The starting design is a 124-residue nanobody modelled against a sensor histidine kinase from Brachyspira, possibly just one domain of that protein.

Target sequence: MLTIITDNSLFFIEKPMHIYKADINGLSINKYNLIIEDDKKYKFFILSSDCVDTIDRGYTELRDKIINKNNNNIKTDLVIDFTNYK

Starting design: QVQLVESGGGLVQAGGSLRLSCAASRRTFNLVMRAWFRQAPGKEREFVAKIDYFRDETTYGDSVKGRFTISRDNAEYLVYLQMDSLKPEDTAVYYCAASNVWRDGNEPENFNYWGQGTQVTVSS

The predicted pose of the binder on its target:
Amino acid sequence: MLTIITDNSLFFIEKPMHIYKADINGLSINKYNLIIEDDKKYKFFILSSDCVDTIDRGYTELRDKIINKNNNNIKTDLVIDFTNYK
Amino acid sequence: QVQLVESGGGLVQAGGSLRLSCAASRRTFNLVMRAWFRQAPGKEREFVAKIDYFRDETTYGDSVKGRFTISRDNAEYLVYLQMDSLKPEDTAVYYCAASNVWRDGNEPENFNYWGQGTQVTVSS
Repeated sequence: MLTIITDNSLFFIEKPMHIYKADINGLSINKYNLIIEDDKKYKFFILSSDCVDTIDRGYTELRDKIINKNNNNIKTDLVIDFTNYK
Repeated sequence: QVQLVESGGGLVQAGGSLRLSCAASRRTFNLVMRAWFRQAPGKEREFVAKIDYFRDETTYGDSVKGRFTISRDNAEYLVYLQMDSLKPEDTAVYYCAASNVWRDGNEPENFNYWGQGTQVTVSS
């Protein structure tokens, strides 16, 4: 299970399947987005920003923490804090 | 942390029009679904209209299609429901709803933020 803390949400994602960046023009307050999709095809919008660097850094941090958990056989659930993330 | 506030409800005669507004308390959040639901006394909450920002589409309940229009303003934190050709059957409490998780479908369980509701009464 992956736990994500944001400024306005606490997400509990039991079976994350896909982590990706998406640009959503004209319909979002913020253009650039970091998204986690689960096994039910639910899409959790983890970060949204008009600054692409914020999303790129958020993606890299999330990816690296997942790789580190797997490479070091860490058995506890992963908790990632994106509060006040700029 | 997100609060939704509806306004624009009231009493209107059949055939008339009303415009409901929904304001969100925070402008930096990533609401990917915005919707209206309604509930008449003794009935279950009914889907009215939705903006799906991920698919770039709007969806309407069968009972309101062609009469109601969901829209948003340029500030992107306000959502409207334009209600035309109102009928006594449209009398209900209207709720604004939103989600920062995209889920397919129009069930109330797909939405995790709700307003307190605004009363719309259509007299014959």

Numbering runs sequentially along each chain and follows no antibody scheme. All structures and outcomes here are computed, and none is measured by experiment.

The nanobody lies across the target's strands and neighbouring loops. In CDR3, N100 hydrogen-bonds to target S9, V101 rests on target F11 and F44, W102 pairs backbones with target K43, and R103 leans on target Y42. In CDR1, N30 and V32 meet target F45, while in CDR2, Y53 covers target L27 and F54 lies along target K43. Each design is made from the best so far, called the parent.

## Design 1: N100V/V101A

Set against the parent, the N100V/V101A variant is predicted to be a far weaker binder. In the parent both residues touch target F11, with N100 also bonding to target S9 and V101 reaching target F44. Valine cannot make that side-chain hydrogen bond, and alanine offers the rings less surface. Either loss could matter, but the variant has no reliable pose to inspect. The parent stays.

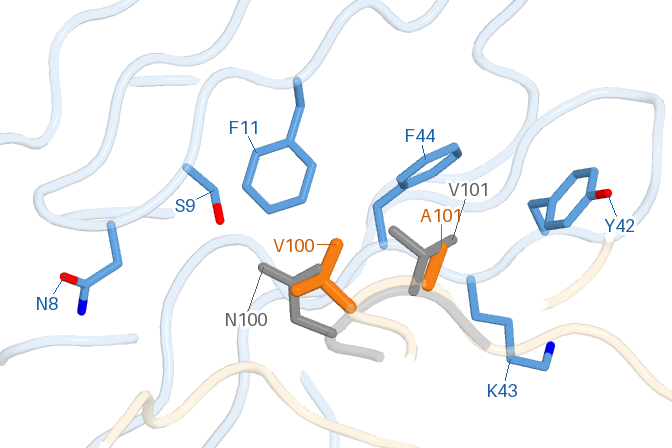
N100V/V101A near target S9, F11 and F44, with old side chains in gray, new ones in orange and target residues in blue. The close-ups each come from a single predicted structure, whose polar contacts are dashed; a bond that most other predictions lack is treated as absent in the text.

## Design 2: T28G/N30S

The binder is changed by T28G/N30S, with no net effect on predicted binding. Binder T28 has little contact to lose. Serine at 30 keeps a hydrogen bond to target S48 but gives up the one to the target F45 backbone, while binder F54 gains contact with target I24. These shifts may offset each other, and neither change is kept.

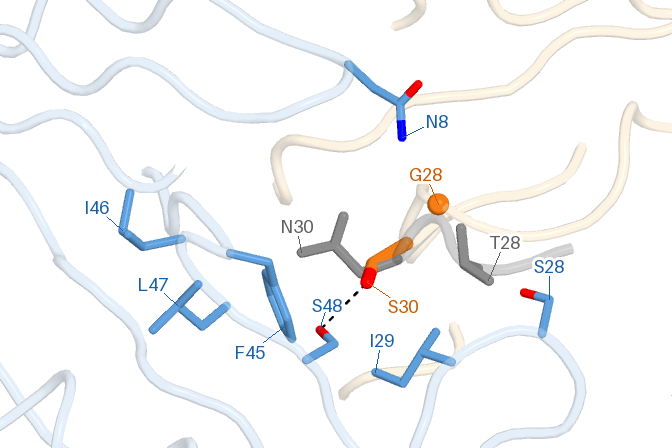
T28G/N30S beside target F45 and S48.

## Design 3: F54Y/V101I

When F54Y/V101I is modelled, the stability of the complex is essentially unaffected. Tyrosine at 54 touches target F45 as well as K43, and isoleucine at 101 meets the same target rings as valine, F11 and F44. Binder N30 loses its hydrogen bond to target S48, perhaps cancelling any benefit from extra packing. The parent is retained.

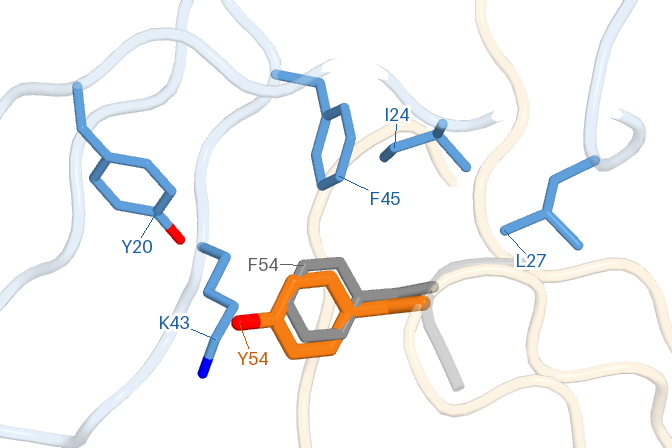
F54Y beside target K43 and F45.

## Design 4: Y53G/V101I

When Y53G/V101I is introduced into the parent, predicted binding improves. Glycine removes the ring that lay on target L27, but binder I51 now meets that leucine and binder F54 reaches target I24. Binder I101 holds on to target F11 and F44. Removing a bulky side chain may let CDR2 settle more closely, although neither change is tested alone. This design becomes the parent.

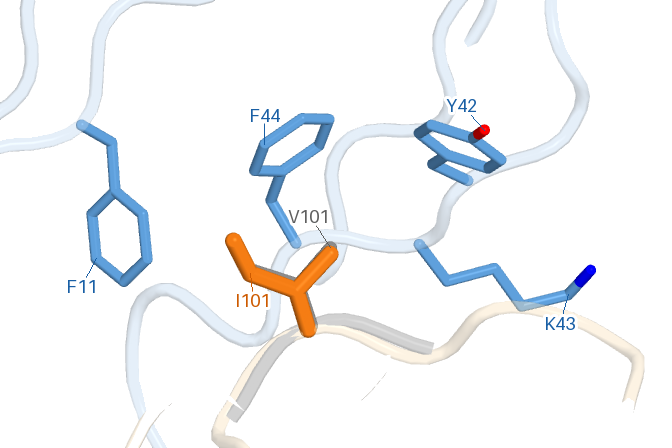
V101I against target F11 and F44.

## Design 5: T58L/N112R

The T58L/N112R mutant shows enhanced predicted binding. Binder N112 has no stable contact, whereas the longer arginine hydrogen-bonds to target S9 and the target L10 backbone. Binder R103 also gains a bond to target Y42, and the new L58 makes no lasting contact. The added polar bonds are a plausible source of the gain, and both changes carry forward.

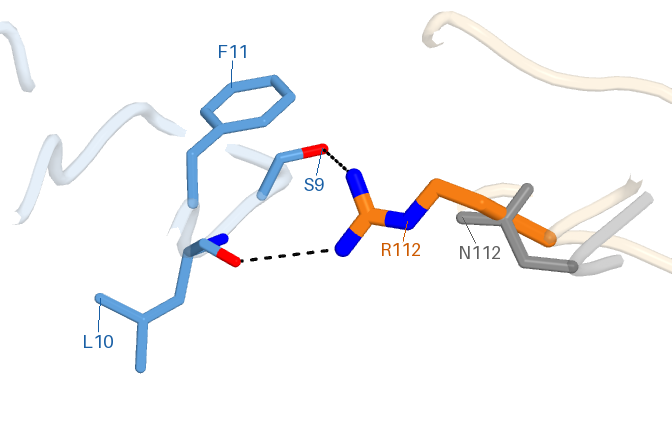
N112R beside target S9 and L10.

## Design 6: V32Y/R112V

Compared with the parent, V32Y/R112V is expected to bind far more weakly. Binder V32 sits against target F45, where a tyrosine may be too large, and valine at 112 cannot reproduce arginine's bonds to target S9 and L10. With no dependable pose for the variant, both explanations remain inferences. The changes are dropped.

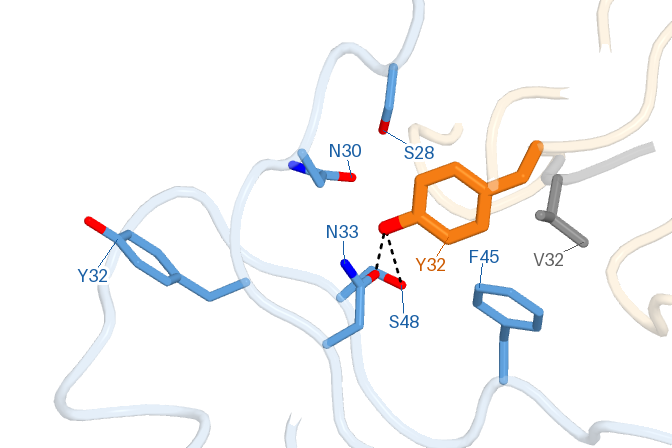
V32Y near target S28 and F45.

## Design 7: N30K/I101V

Changing the binder by N30K/I101V impairs predicted binding. In this parent, binder N30 only grazes target F45 and S48, and lysine bonds instead to the target's own N30. Valine at 101 still touches target F11 and F44 and adds Y42. Elsewhere, binder N100 loses its backbone pairing with target F45, binder Y113 loses its bond to target S9, and binder R103 trades its bond to target Y42 for contacts with K40 and K41. The cost may lie in this wider rearrangement of CDR3. The parent stays.

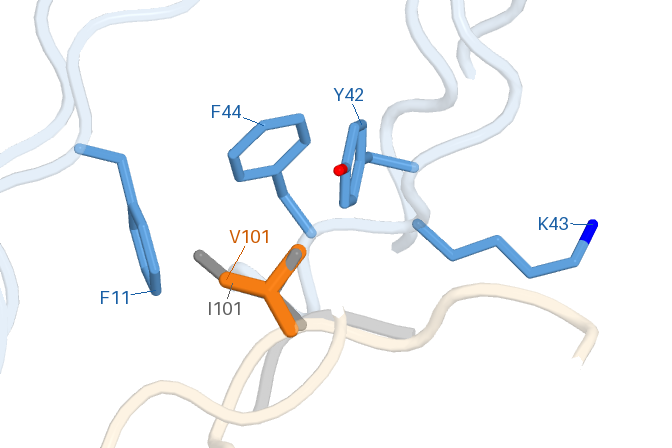
I101V among target F11, Y42 and F44.

## Design 8: V32D/F54V

With V32D/F54V, the modelled complex is greatly destabilized. In the parent, V32 and F54 both cover target F45, and F54 also lies along target K43. Aspartate would put a charge against a nonpolar ring, while valine at 54 would cover less of it. No trustworthy pose emerges to check this reasoning, and neither change is kept.

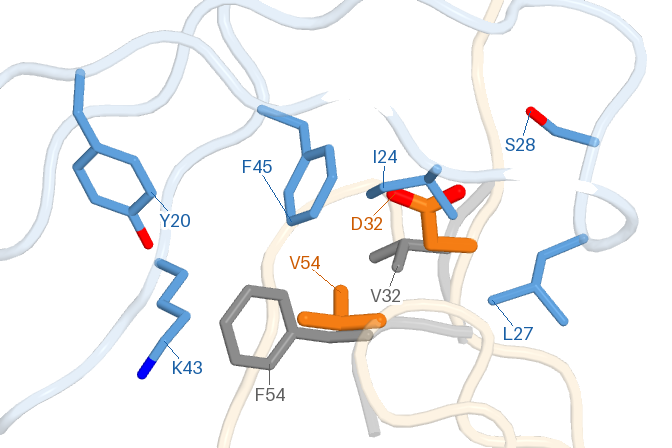
V32D/F54V laid onto the parent's pose, near target K43 and F45.

## Design 9: G53R/N100L

Introducing G53R/N100L weakens predicted binding severely. Binder N100 bonds to target S9, touches target F11 and pairs backbones with target F45. Leucine is similar in size but lacks the polar amide. Arginine, meanwhile, restores bulk where binder G53 only brushes target I24. The variant cannot be placed with confidence, so either change could be responsible. The parent stands.

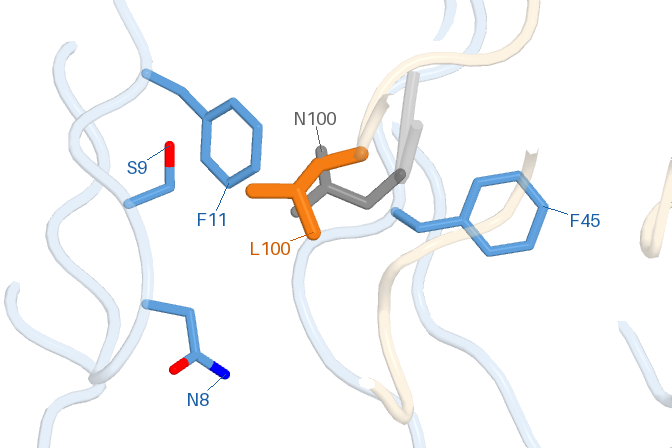
N100L near target S9, F11 and F45.

## Design 10: F29N/D56N

For the F29N/D56N mutant, computed binding is enhanced. Binder F29 hardly reaches the target, but N29 hydrogen-bonds with target S48. At 56, simple contact with target L27 becomes hydrogen bonding to the backbone of target N25 and L27. Unlike charged aspartate, an asparagine side chain can donate to backbone carbonyls, which may suit this loop. Binder L58 also gains contact with target L27, and binder I101 with target Y42. This is the new parent.

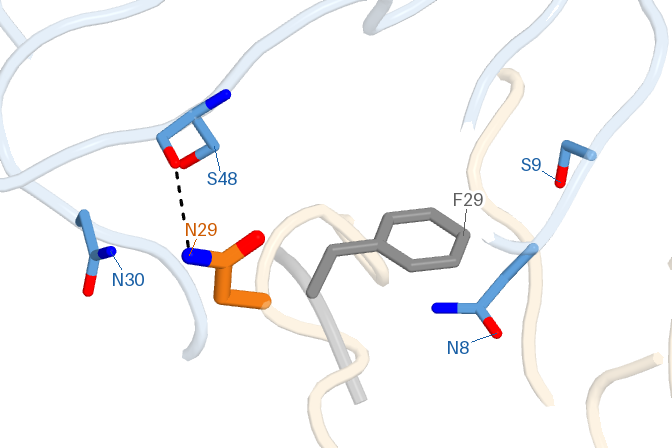
F29N near target N30 and S48.

## Design 11: N30F/N56L

Against this parent, N30F/N56L is a far weaker binder in the prediction. Phenylalanine at 30 touches target N8 and gives up the bond to the target F45 backbone. Leucine at 56 rests on target I24, N25 and G26 without asparagine's hydrogen bonds. Binder N29 and V32 also lose bonds, to target S48 and S28 respectively. Nonpolar contact seems a poor substitute for this polar network, and the changes are discarded.

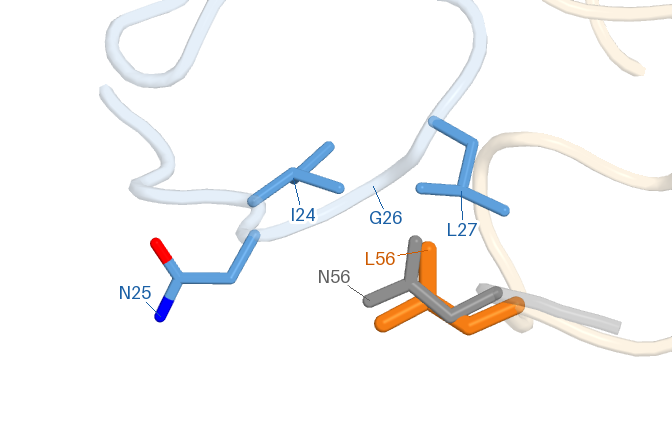
N56L along target I24, N25, G26 and L27.

## Design 12: N29S/F54L

The parent is changed by N29S/F54L, and predicted binding stays about level. Serine at 29 makes the same kinds of bond to target S48 as asparagine. Leucine at 54 keeps target K43 and F45 but lets go of I24. Both positions appear to tolerate a substitute of similar character. The parent remains as it is.

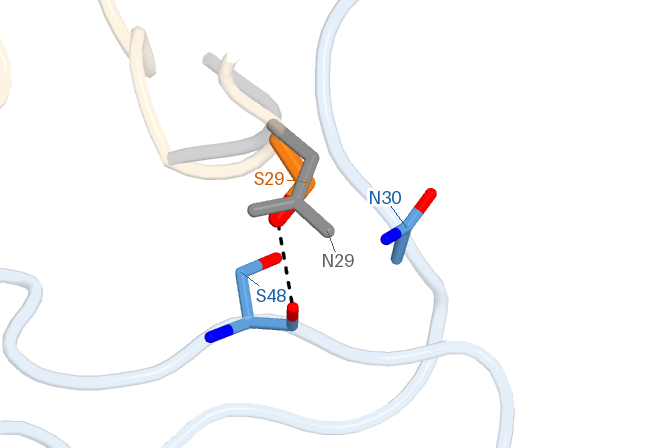
N29S near target N30 and S48.

## Design 13: T28A/M33L

When T28A/M33L is modelled, the complex is stabilized. The changed residues' own contacts do not explain it: binder position 28 only skims target N8 before and after, and position 33 has no steady contact in either form. Binder V2 and N30 do gain contacts with target N8, so an indirect adjustment around CDR1 is possible. Both changes carry forward.

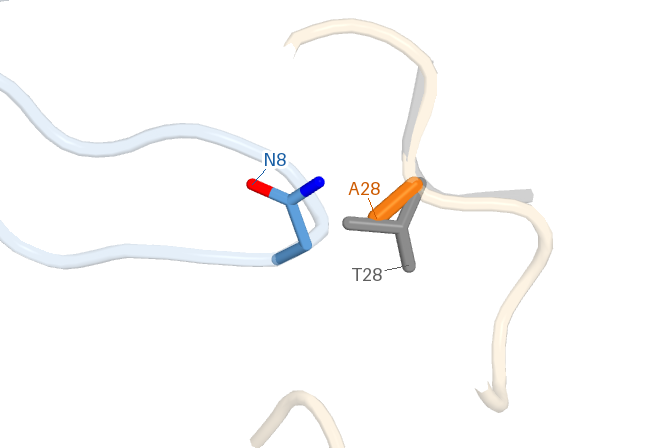
T28A near target N8.

## Design 14: N30F/N56T

When N30F/N56T enters the parent, predicted binding is sharply weakened. Phenylalanine at 30 merely rests on target N8, where asparagine bonds to both N8 and the target F45 backbone. Threonine at 56 touches target L27 but makes neither bond to the loop's backbone, which suggests that polarity without the reach is not enough. Binder N29 and R112 also lose bonds to the target backbone. The parent is kept.

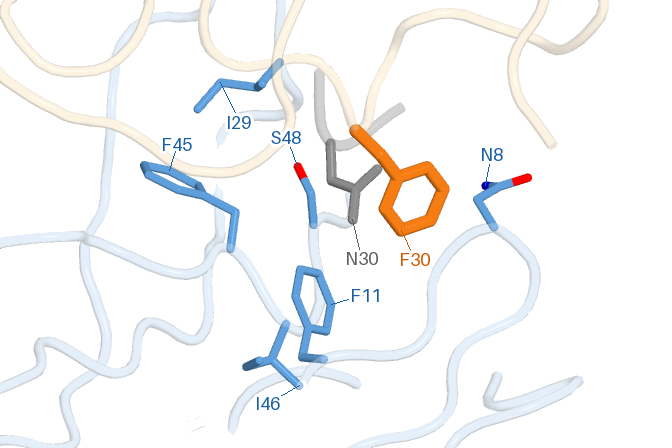
N30F near target N8, F45 and S48.

## Design 15: I101R/R112Y

The I101R/R112Y mutant has greatly diminished predicted binding. Binder I101 fits among target F11, Y42 and F44, whereas arginine keeps only F44, probably because its charged tip suits this cluster poorly. Tyrosine at 112 loses the bond to the target L10 backbone and finds no stable replacement. The two costs cannot be separated, and neither change is kept.

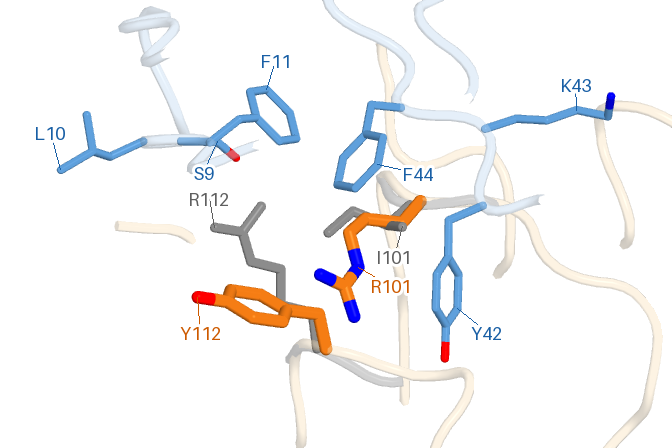
I101R/R112Y with target L10, F11, Y42 and F44.

## Design 16: N30Q/L31H

Set against the parent, N30Q/L31H is predicted to bind far more weakly. Glutamine keeps the amide of binder N30, but its extra carbon may misalign the bonds to target N8 and F45. Binder L31 only brushes target S28 and I29, so histidine might instead disturb the shape of CDR1. No reliable pose settles the question, and the parent stays.

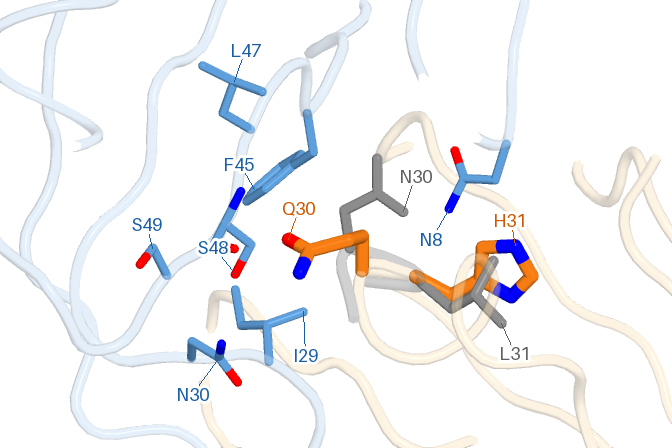
N30Q/L31H laid onto the parent's pose, near target N8, I29 and F45.

## What the predictions favor

The best design overall is design 13, which carries T28A/F29N/M33L/Y53G/D56N/T58L/V101I/N112R and is predicted to bind far better than the start.

Final sequence: QVQLVESGGGLVQAGGSLRLSCAASRRANNLVLRAWFRQAPGKEREFVAKIDGFRNELTYGDSVKGRFTISRDNAEYLVYLQMDSLKPEDTAVYYCAASNIWRDGNEPENFRYWGQGTQVTVSS

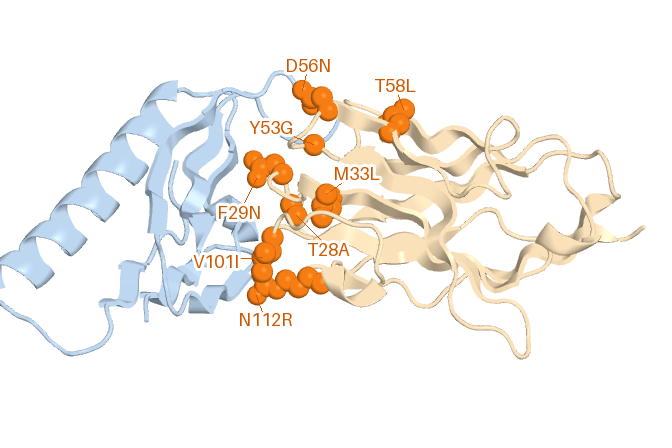
The whole final complex, with the target in pale blue, the binder in pale orange and side chains that differ from the start as orange spheres.

Because the changes come in pairs, preferences at single positions are inferences. The predictions favor nonpolar side chains on the target's aromatic patches: isoleucine or valine at binder 101 against target F11, Y42 and F44, and a compact valine at 32 with phenylalanine, tyrosine or leucine at 54 over target F45. Glycine at binder 53 appears to leave room for binder I51 and L58 to cover target L27.

Around these patches, they favor hydrogen bonds, many of them to the target's backbone. That means asparagine at binder 30 for target N8 and F45, at 56 for target N25 and L27, and at 100 for target S9. Asparagine or serine at binder 29 suits target S48, and arginine at 112 reaches target L10. The backbone pairing of binder N100 and W102 with target F45 and K43 also looks worth preserving.

The predictions disfavor designs that swap the hydrogen-bonding side chains at binder 30, 56, 100 or 112 for nonpolar or aromatic ones, put a charge at 32 or 101, or add bulk at 32 or 53.